Interface review of an antibody Fv against an archaeal EF-Tu-like domain

The binder, an antibody Fv, covered a surface of beta strands and adjoining loops on a translation elongation factor EF-Tu-like domain-containing protein from unclassified Archaea. None of the binders described here was made or assayed, so all structures and effects on binding were predictions.

Target sequence: MGEFLIQSPFADGDEMVLQGIVQSGTVYIGTRLKLIGVEAAVISIEQFNKKISSASQGMNVGLRIKRVKDAEHLSDKIVEF

Starting design: VH: QVQLQQSRAELARPGASVKMSCKASGYTYRYTAMQWVKQRPGQALEWIGYIFPGNGYAKNNQKFKDKATLTADKSSSTAYMQLSSLTSDDSAVYYCARPGGEREYWGQGTTLTVSS VL: DIVLTQSPAILSVTPGDSVSLSCRASQSINKQLHWYQQRSHESPRLLITYVSDLASGIPSRFSGNGSGTDFTLNINSVETEDFGMYFCQQNYYGRYTFGGGTKLEIK

This is the structural model for those sequences.
């Protein structure tokens, strides 16, 4: 139960990285993000090209997910998890 | 090789505006914003704001909300900062940067001198 | 806004000394604390990210520790190229602030 502010999506082949800031809660690998019309599981959590196991409130991280359509329109949006 | 090349030094009069640039080359797959930082002579670094050049998402330090406007041109990999209503307090070196990560990426700085 | 307070303002040492620089945050910032070095007339250089992670190419004589609001940069056996300014920087909630700096100078 938490919120993630998306700053910018970055496409990476059949995956993408959602760079953003954890607003509340803690994100783990496998956490499901509630995107518009779809859920996406967090594959990995990245800071400056290093993988970490979780991200807590206030952290600025990249959340790697399987690529979803129209994710580009998520910039500046808060999504729940 | 990633480089951040900043525009040349500026001399301006009070009340004017200037627009300086920061061009990234070799920039590939960092998932971070381009930061802008001010440093007056002999003083600490001061965060102005950041911008994600690919989508234009930007946030400014509240102190700079009416002073600095951050924009970017995705096709040229160039970030811009416009400073308006210049005063002598705006005389400083301005850096663009992608701080953090495994490698440090800072521009060389653009010096702005505001004098009458 | 989160204020970072660095101490001491000036630290005078002889090469070979080991030193610690303090950075205190006005509120807890998790591990969102980073350290920069700036030599005269140069751009800042990243030393340490996330409290304790050395940046690429930074010698192991630099280390960092801390938690909550109190953070420390350690330089074991200062070398002549280490003299200059040191800044802490935080990015909690993506909002950046810098400390006022500590000048490391030769005694």
């Amino acid at each position: 139960m938490g919120e993630f502010l998306i700053q910018s999506p970055f496409a990476d082949g059949d995956e993408m990285v959602l760079q953003g800031i954890v607003q509340s809660g803690t994100v783990y690998i496998g956490t499901r993000l509630k995107l518009i019309g779809v859920e996406a599981a967090v594959i990995s959590i990245e800071q400056f090209n290093k993988k970490i196991s979780s991200a807590s409130q206030g952290m600025n991280v990249g959340l790697r997910i399987k690529r979803v359509k129209d994710a580009e329109h998520l910039s500046d949006k808060i999504v729940e998890f | 090789q990633v480089q951040l090349q900043q525009s040349r030094a500026e001399l301006a009069r009070p009340g004017a505006s200037v627009k300086m640039s920061c061009k990234a080359s070799g920039y590939t797959y960092r998932y971070t914003a381009m930061q802008w930082v001010k440093q007056r002579p002999g003083q600490a670094l001061e965060w102005i704001g950041y911008i994600f050049p690919g989508n234009g998402y930007a946030k400014n330090n509240q102190k700079f909300k009416d002073k600095a406007t951050l924009t970017a041109d995705k096709s040229s990999s160039t970030a811009y900062m416009q400073l308006s209503s210049l005063t002598s307090d705006d005389s400083a070196v301005y850096y663009c940067a992608r701080p953090g990560g495994e490698r440090e990426y800072w521009g060389q700085g653009t010096t702005l001198t505001v004098s009458s | 806004d989160i204020v970072l307070t660095q101490s001491p303002a000036i630290l005078s040492v002889t090469p070979g000394d080991s030193v610690s620089l303090s950075c205190r945050a006005s509120q807890s910032i998790n591990k969102q604390l980073h350290w920069y070095q700036q030599r005269s007339h140069e751009s800042p250089r990243l030393l340490i990210t996330y409290v304790s992670d050395l940046a690429s190419g930074i010698p192991s004589r630099f280390s960092g520790n801390g938690s909550g609001t109190d953070f420390t940069l350690n330089i074991n056996s200062v070398e002549t190229e280490d003299f200059g300014m040191y800044f802490c920087q935080q990015n909690y909630y993506g909002r950046y602030t810098f400390g006022g700096g500590t000048k490391l100078e030769i005694k």

Residues were numbered sequentially along each chain, without an antibody numbering scheme. Binder residues were marked VH or VL, and target residues were left unmarked. At the start, VH Y31 lay against target F10, V17 and Q19, while VH Y50, F52, N55 and Y57, all in CDR-H2, gathered along the strand from Q7 to F10. VL Y93 rested on Q23. This Fv was the first working design, and each candidate was built on and compared with the working design of the moment.

1. VH F52W enlarged a CDR-H2 ring that lay against Q7, S8, F10 and Q19, and VL Y96H changed a CDR-L3 residue with no regular target contact. The pair was predicted to weaken binding severely and was dropped. The Fv could no longer be placed reliably. The indole may have been too bulky, although VL Y96 could also have supported the binder's own structure.

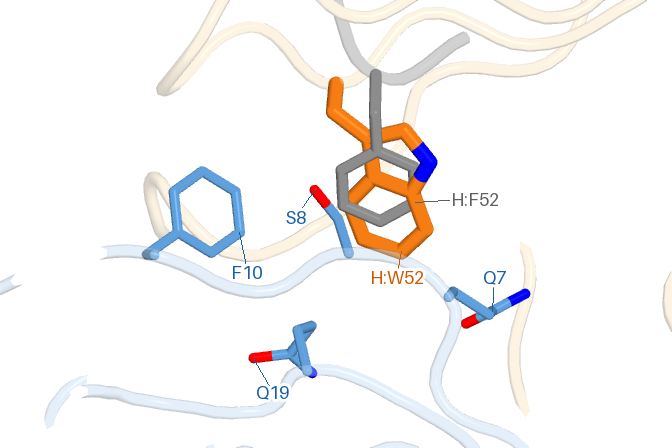
VH F52W is shown beside target Q7, S8, F10 and Q19, with the old side chain gray, the new one orange and the target residues blue. Here and below, any dashes link polar atoms that lie close in one sampled model; the text goes by what most predictions agree on, which may be fewer bonds.

2. VH Y29T shortened a CDR-H1 side chain that only grazed N49. The candidate came out behind in the prediction and was set aside. Threonine actually made fuller contact with N49, so the contacts did not explain the loss.

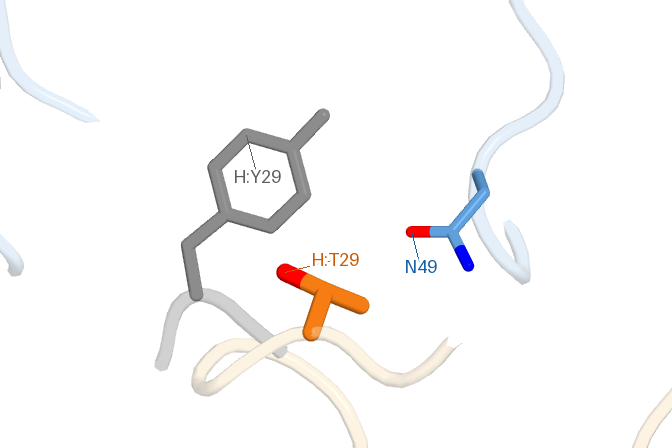
VH Y29T is shown with target N49.

3. VH Y50K replaced a tyrosine hydrogen-bonded to Q7, and VH F52S removed the ring covering Q7, S8, F10 and Q19. The modelled interface deteriorated sharply, and neither mutation was kept. No dependable binding geometry emerged. A flexible lysine and a small serine probably could not replace the broad surface of two aromatic rings.

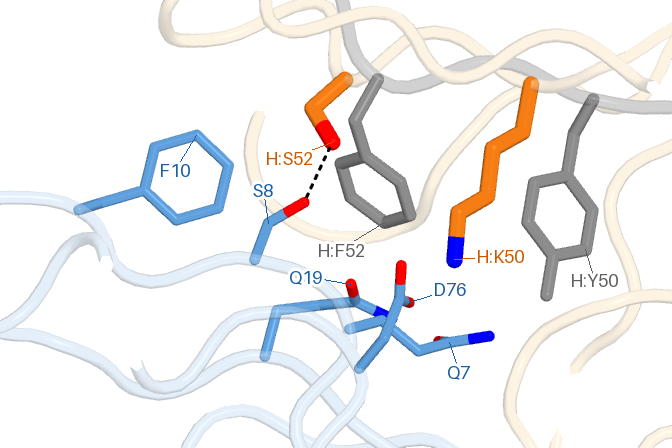
VH F52S and Y50K appear with target Q7, S8, F10, Q19 and D76.

4. VH N55L altered the CDR-H2 residue hydrogen-bonded to S8, while VL D53E lengthened a CDR-L2 acid with no consistent target partner. By the model, this candidate was far less likely to bind, and it was discarded. Its position on the target was uncertain. Leucine's inability to form side-chain hydrogen bonds was a plausible cause, but neither mutation was tried alone.

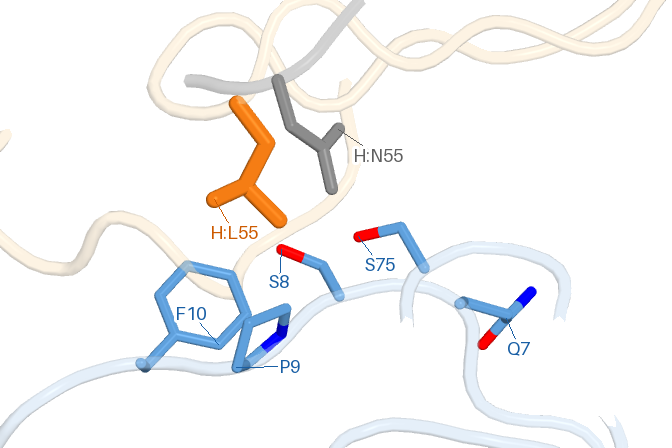
VH N55L is laid onto the earlier design's pose near target Q7, S8, P9, F10 and S75.

5. VL N91A and G94Y changed CDR-L3 residues that lightly brushed G58 and I21, respectively. They were predicted to impair binding greatly and were not retained. Neither new residue held a target contact. Removing an amide and putting a large ring in place of glycine may have reshaped the loop.

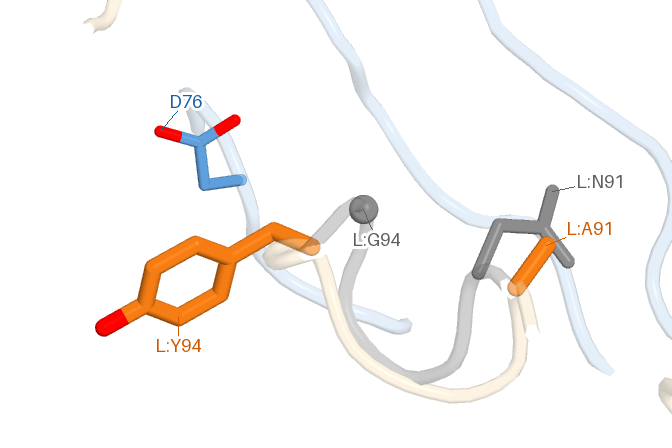
VL G94Y and N91A appear with target D76, with the old binder laid onto the new pose.

6. VH G101D added an acid at a CDR-H3 position that skimmed F48, and VL Y93F took the hydroxyl off the ring resting on Q23. The modelled interface improved, and this became the working design. VH D101 lay against F48 and K50 and formed a salt bridge with the lysine. VL F93 reached I78 as well as Q23, and VL Y50 gained a hydrogen bond to the N60 backbone. Charge pairing and added nonpolar contact could each have contributed.

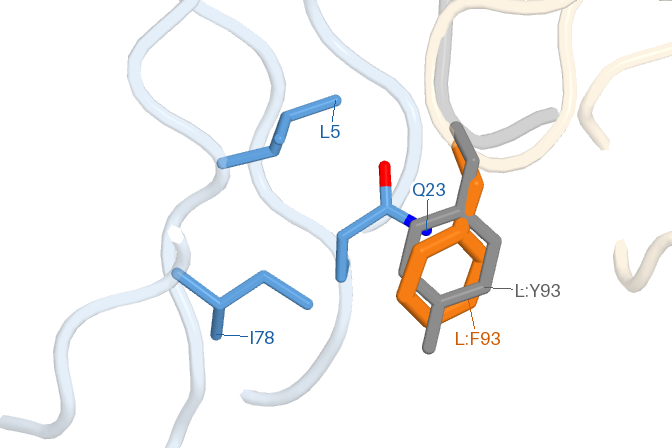
VL Y93F appears with target L5, Q23 and I78, with the old binder laid onto the new pose.

7. VH Y31E replaced a tyrosine that now lay on F10 and V17 and hydrogen-bonded to D12, and VH G100V enlarged a residue in faint contact with F48. This candidate fell far behind in the prediction and was dropped. It had no reliable placement. Glutamate probably suited neither the nonpolar patch nor the acidic D12, though the valine could have shared the blame.

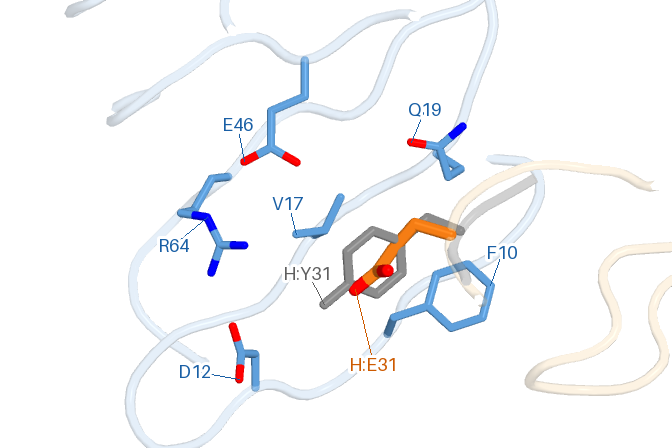
VH Y31E is shown among target F10, D12, V17, Q19, E46 and R64.

8. VH G100Y put a ring where glycine had grazed F48, and VH D101K reversed the charge of the residue touching F48 and paired with K50. Predicted binding weakened, so the working design stood. VH Y100 settled against F48, but the salt bridge disappeared and the Fv shifted. VH R30 gained a salt bridge with E46, while CDR-H2 lost contacts with S8 and F10. Repulsion from K50 or the added bulk may have driven the movement.

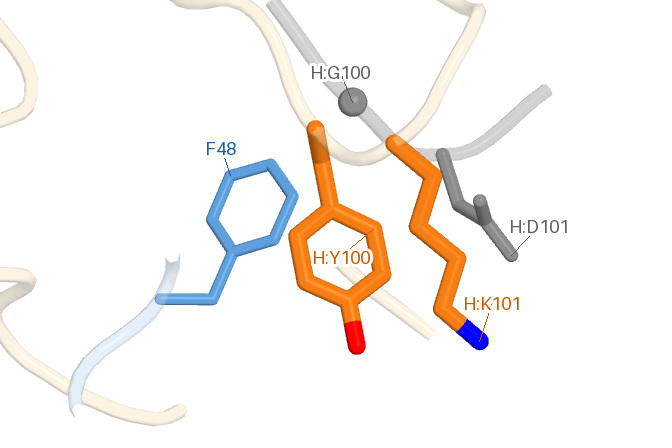
VH D101K and G100Y appear with target F48, with the old binder laid onto the new pose.

9. VH G100D alone replaced the same glycine at the edge of F48. It was predicted to impair binding, and the candidate was set aside. The aspartate still made only marginal contact with F48. Meanwhile, VL Y50 lost its contacts with M59 and the N60 backbone, and VL F93 left Q23. In this background, the mutation seemed to disturb the seating of VL.

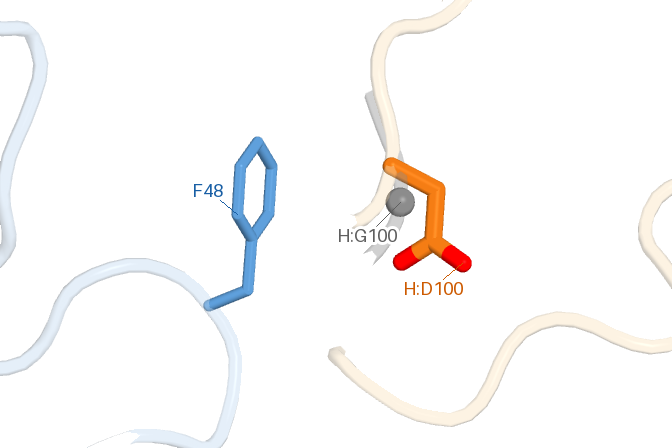
VH G100D is shown beside target F48.

10. VH F52Y added a hydroxyl to the ring on Q7, S8, F10 and Q19, and came with VH G100D beside F48. The pair came out ahead in the prediction, and both entered the working design. The Fv shifted, with VH Y52 hydrogen-bonding to Q7 and VH D100 holding no regular contact. VH Y29 and the VH Y31 backbone gained hydrogen bonds to Q19, while VH N55 released P9 and F10. Comparison with candidate 9 credited the gain to VH F52Y, at least alongside the aspartate. Tyrosine probably offered a polar group to polar surroundings while preserving the ring.

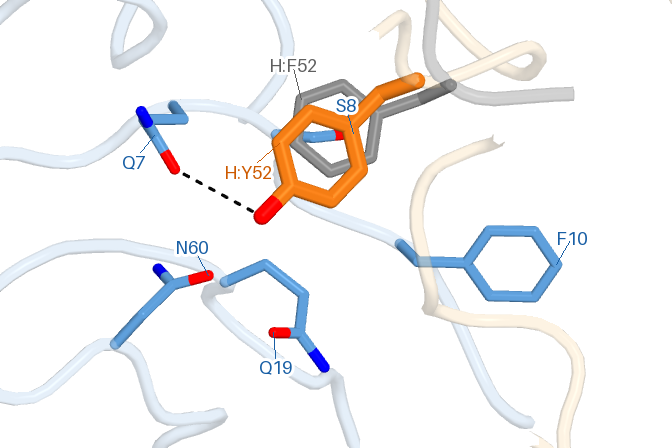
VH F52Y appears with target Q7, S8, F10, Q19 and N60.

11. VH Y29K replaced a tyrosine that by now hydrogen-bonded to Q19 and E46 and leaned on E46 and N49. The mutation was predicted to strengthen binding and was carried forward. Lysine retained only the N49 contact, but VH Y31 exchanged its hydrogen bond to D12 for one to E46. VH Y50 settled against Q7, and the VH D100 backbone bonded to N49, although VH Y52 lost its hydrogen bond to Q7. The gain may have come from these rearrangements or from positive charge near E46.

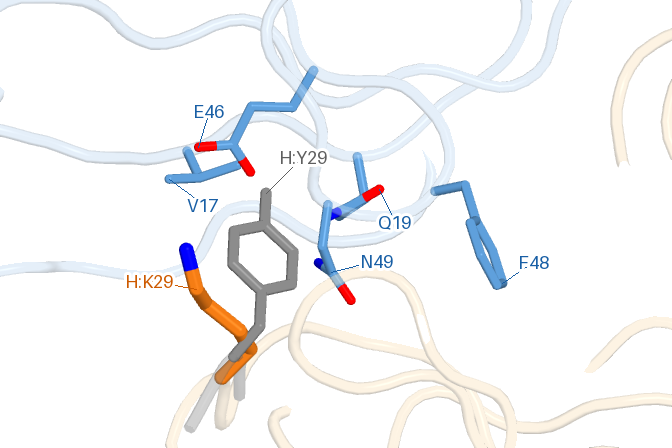
VH Y29K is shown with target V17, Q19, E46, F48 and N49.

12. VH Y31F removed the hydroxyl from a residue that covered F10, V17 and Q19 and hydrogen-bonded to E46. VH Y57R replaced a tyrosine that touched Q7 and hydrogen-bonded to D76. The modelled interface deteriorated greatly, and both were rejected. VH F31 stayed on F10 and V17 without the E46 bond, and VH Y50 and Y52 no longer lay against Q7. Those losses may have outweighed new salt bridges from VH R57 to D76 and from VH R30 to D12.

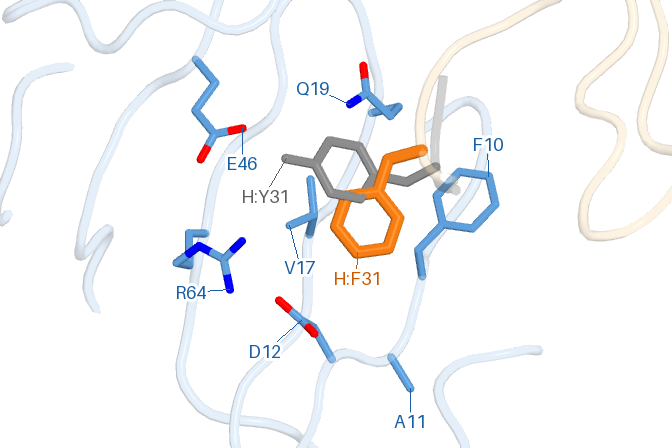
VH Y31F appears among target F10, A11, D12, V17, Q19, E46 and R64.

13. VL Q32W enlarged the CDR-L1 residue against M59, and VL Y92N removed the CDR-L3 ring lying over G58. The candidate was much less likely to bind, by the model, and was discarded. No trustworthy arrangement of the complex was found. Crowding at M59 and loss of cover over G58 were both possible causes.

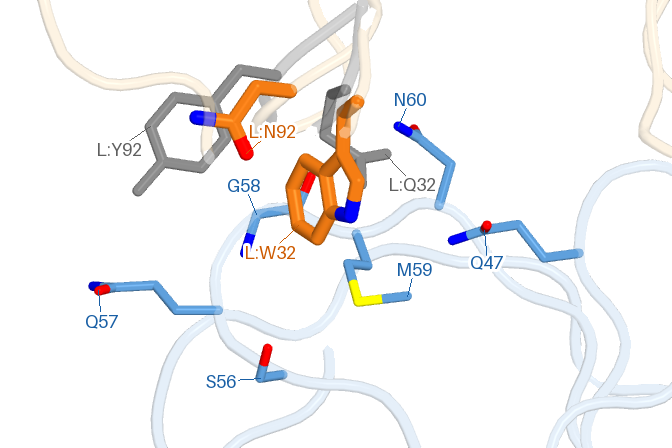
VL Q32W and Y92N are laid onto the earlier design's pose near target Q47, S56, Q57, G58, M59 and N60.

14. VL G94L added a side chain where glycine just reached I21 and N60. It came out behind in the prediction, and glycine stayed. Leucine made fuller contact with both residues, VH K29 paired with E46, and VH Y52 hydrogen-bonded to Q7 and N60. However, VH Y31 lost its packing with Q19, VH Y50 its packing with Q7, and VH N55 its hydrogen bond to S8. Filling this space may have unsettled the VH contacts.

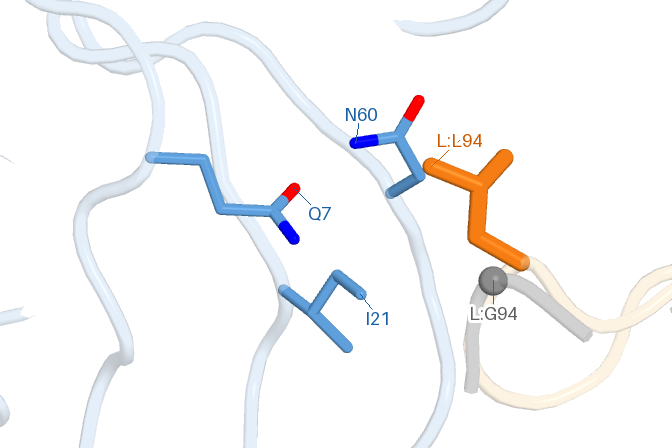
VL G94L is shown beside target Q7, I21 and N60.

15. VH K59D reversed a CDR-H2 charge at the fringe of Q7 and I21, and VH E104L replaced a CDR-H3 acid lying against F48. Predicted binding was essentially unchanged, and the working design was retained. VH D59 grazed Q7, VH L104 kept the F48 contact, and VH Y50 lost its packing against Q7. Neither original charge appeared essential, though opposing effects could have cancelled.

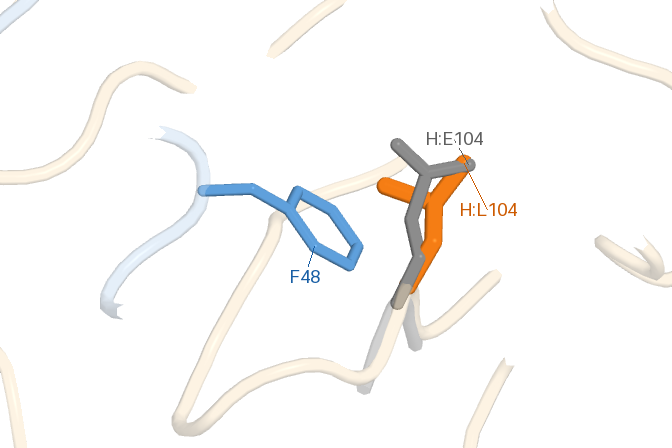
VH E104L appears with target F48.

The best design overall was candidate 11, which carried VH Y29K, F52Y, G100D and G101D together with VL Y93F. It came out far ahead of the starting Fv in the prediction, and its interface was modelled with confidence.

Final design: VH: QVQLQQSRAELARPGASVKMSCKASGYTKRYTAMQWVKQRPGQALEWIGYIYPGNGYAKNNQKFKDKATLTADKSSSTAYMQLSSLTSDDSAVYYCARPDDEREYWGQGTTLTVSS VL: DIVLTQSPAILSVTPGDSVSLSCRASQSINKQLHWYQQRSHESPRLLITYVSDLASGIPSRFSGNGSGTDFTLNINSVETEDFGMYFCQQNYFGRYTFGGGTKLEIK

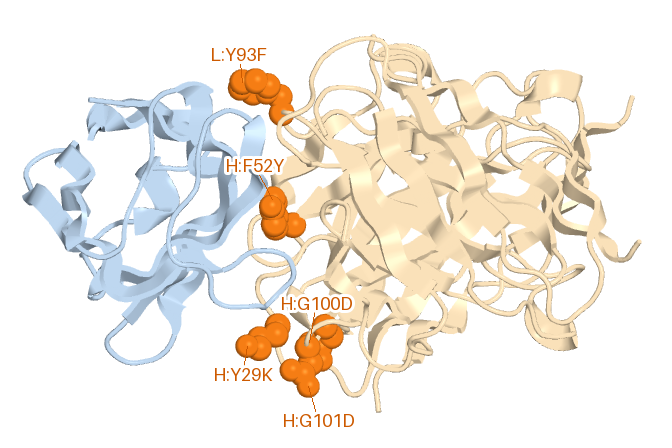
The final complex is shown with the target pale blue, the binder pale orange and the side chains that differ from the start as orange spheres.

Along the target strand from Q7 to F10, the predictions favored aromatic and hydrogen-bonding side chains. VH Y50, Y52 and Y57 surrounded Q7, VH N55 bonded to S8 and S75, and VH Y31 covered F10, V17 and Q19 while bonding to E46. The clearest individual preferences were for tyrosine over phenylalanine at VH 52 and for lysine over tyrosine at VH 29.

At the target loop from Q47 to K50, they favored an acidic CDR-H3, with VH P99 and E104 and VL L46, T49 and Y50 enclosing F48. In the final model, VH D100 and D101 bonded to N49 through their backbones, so the earlier K50 salt bridge did not appear necessary, and VH D100 came out ahead only alongside VH Y52. Around Q23, G58 and M59, the favored arrangement had rings at VL 92 and 93, amides at VL 32 and 91, and glycine at VL 94.

The predictions disfavored bulk at VL 94, as well as candidates that put lysine at VH 101, tryptophan or serine at VH 52, or replaced VH Y31, Y50, N55 or Y57. Most of those warnings came from paired mutations and applied most firmly to the combinations tried.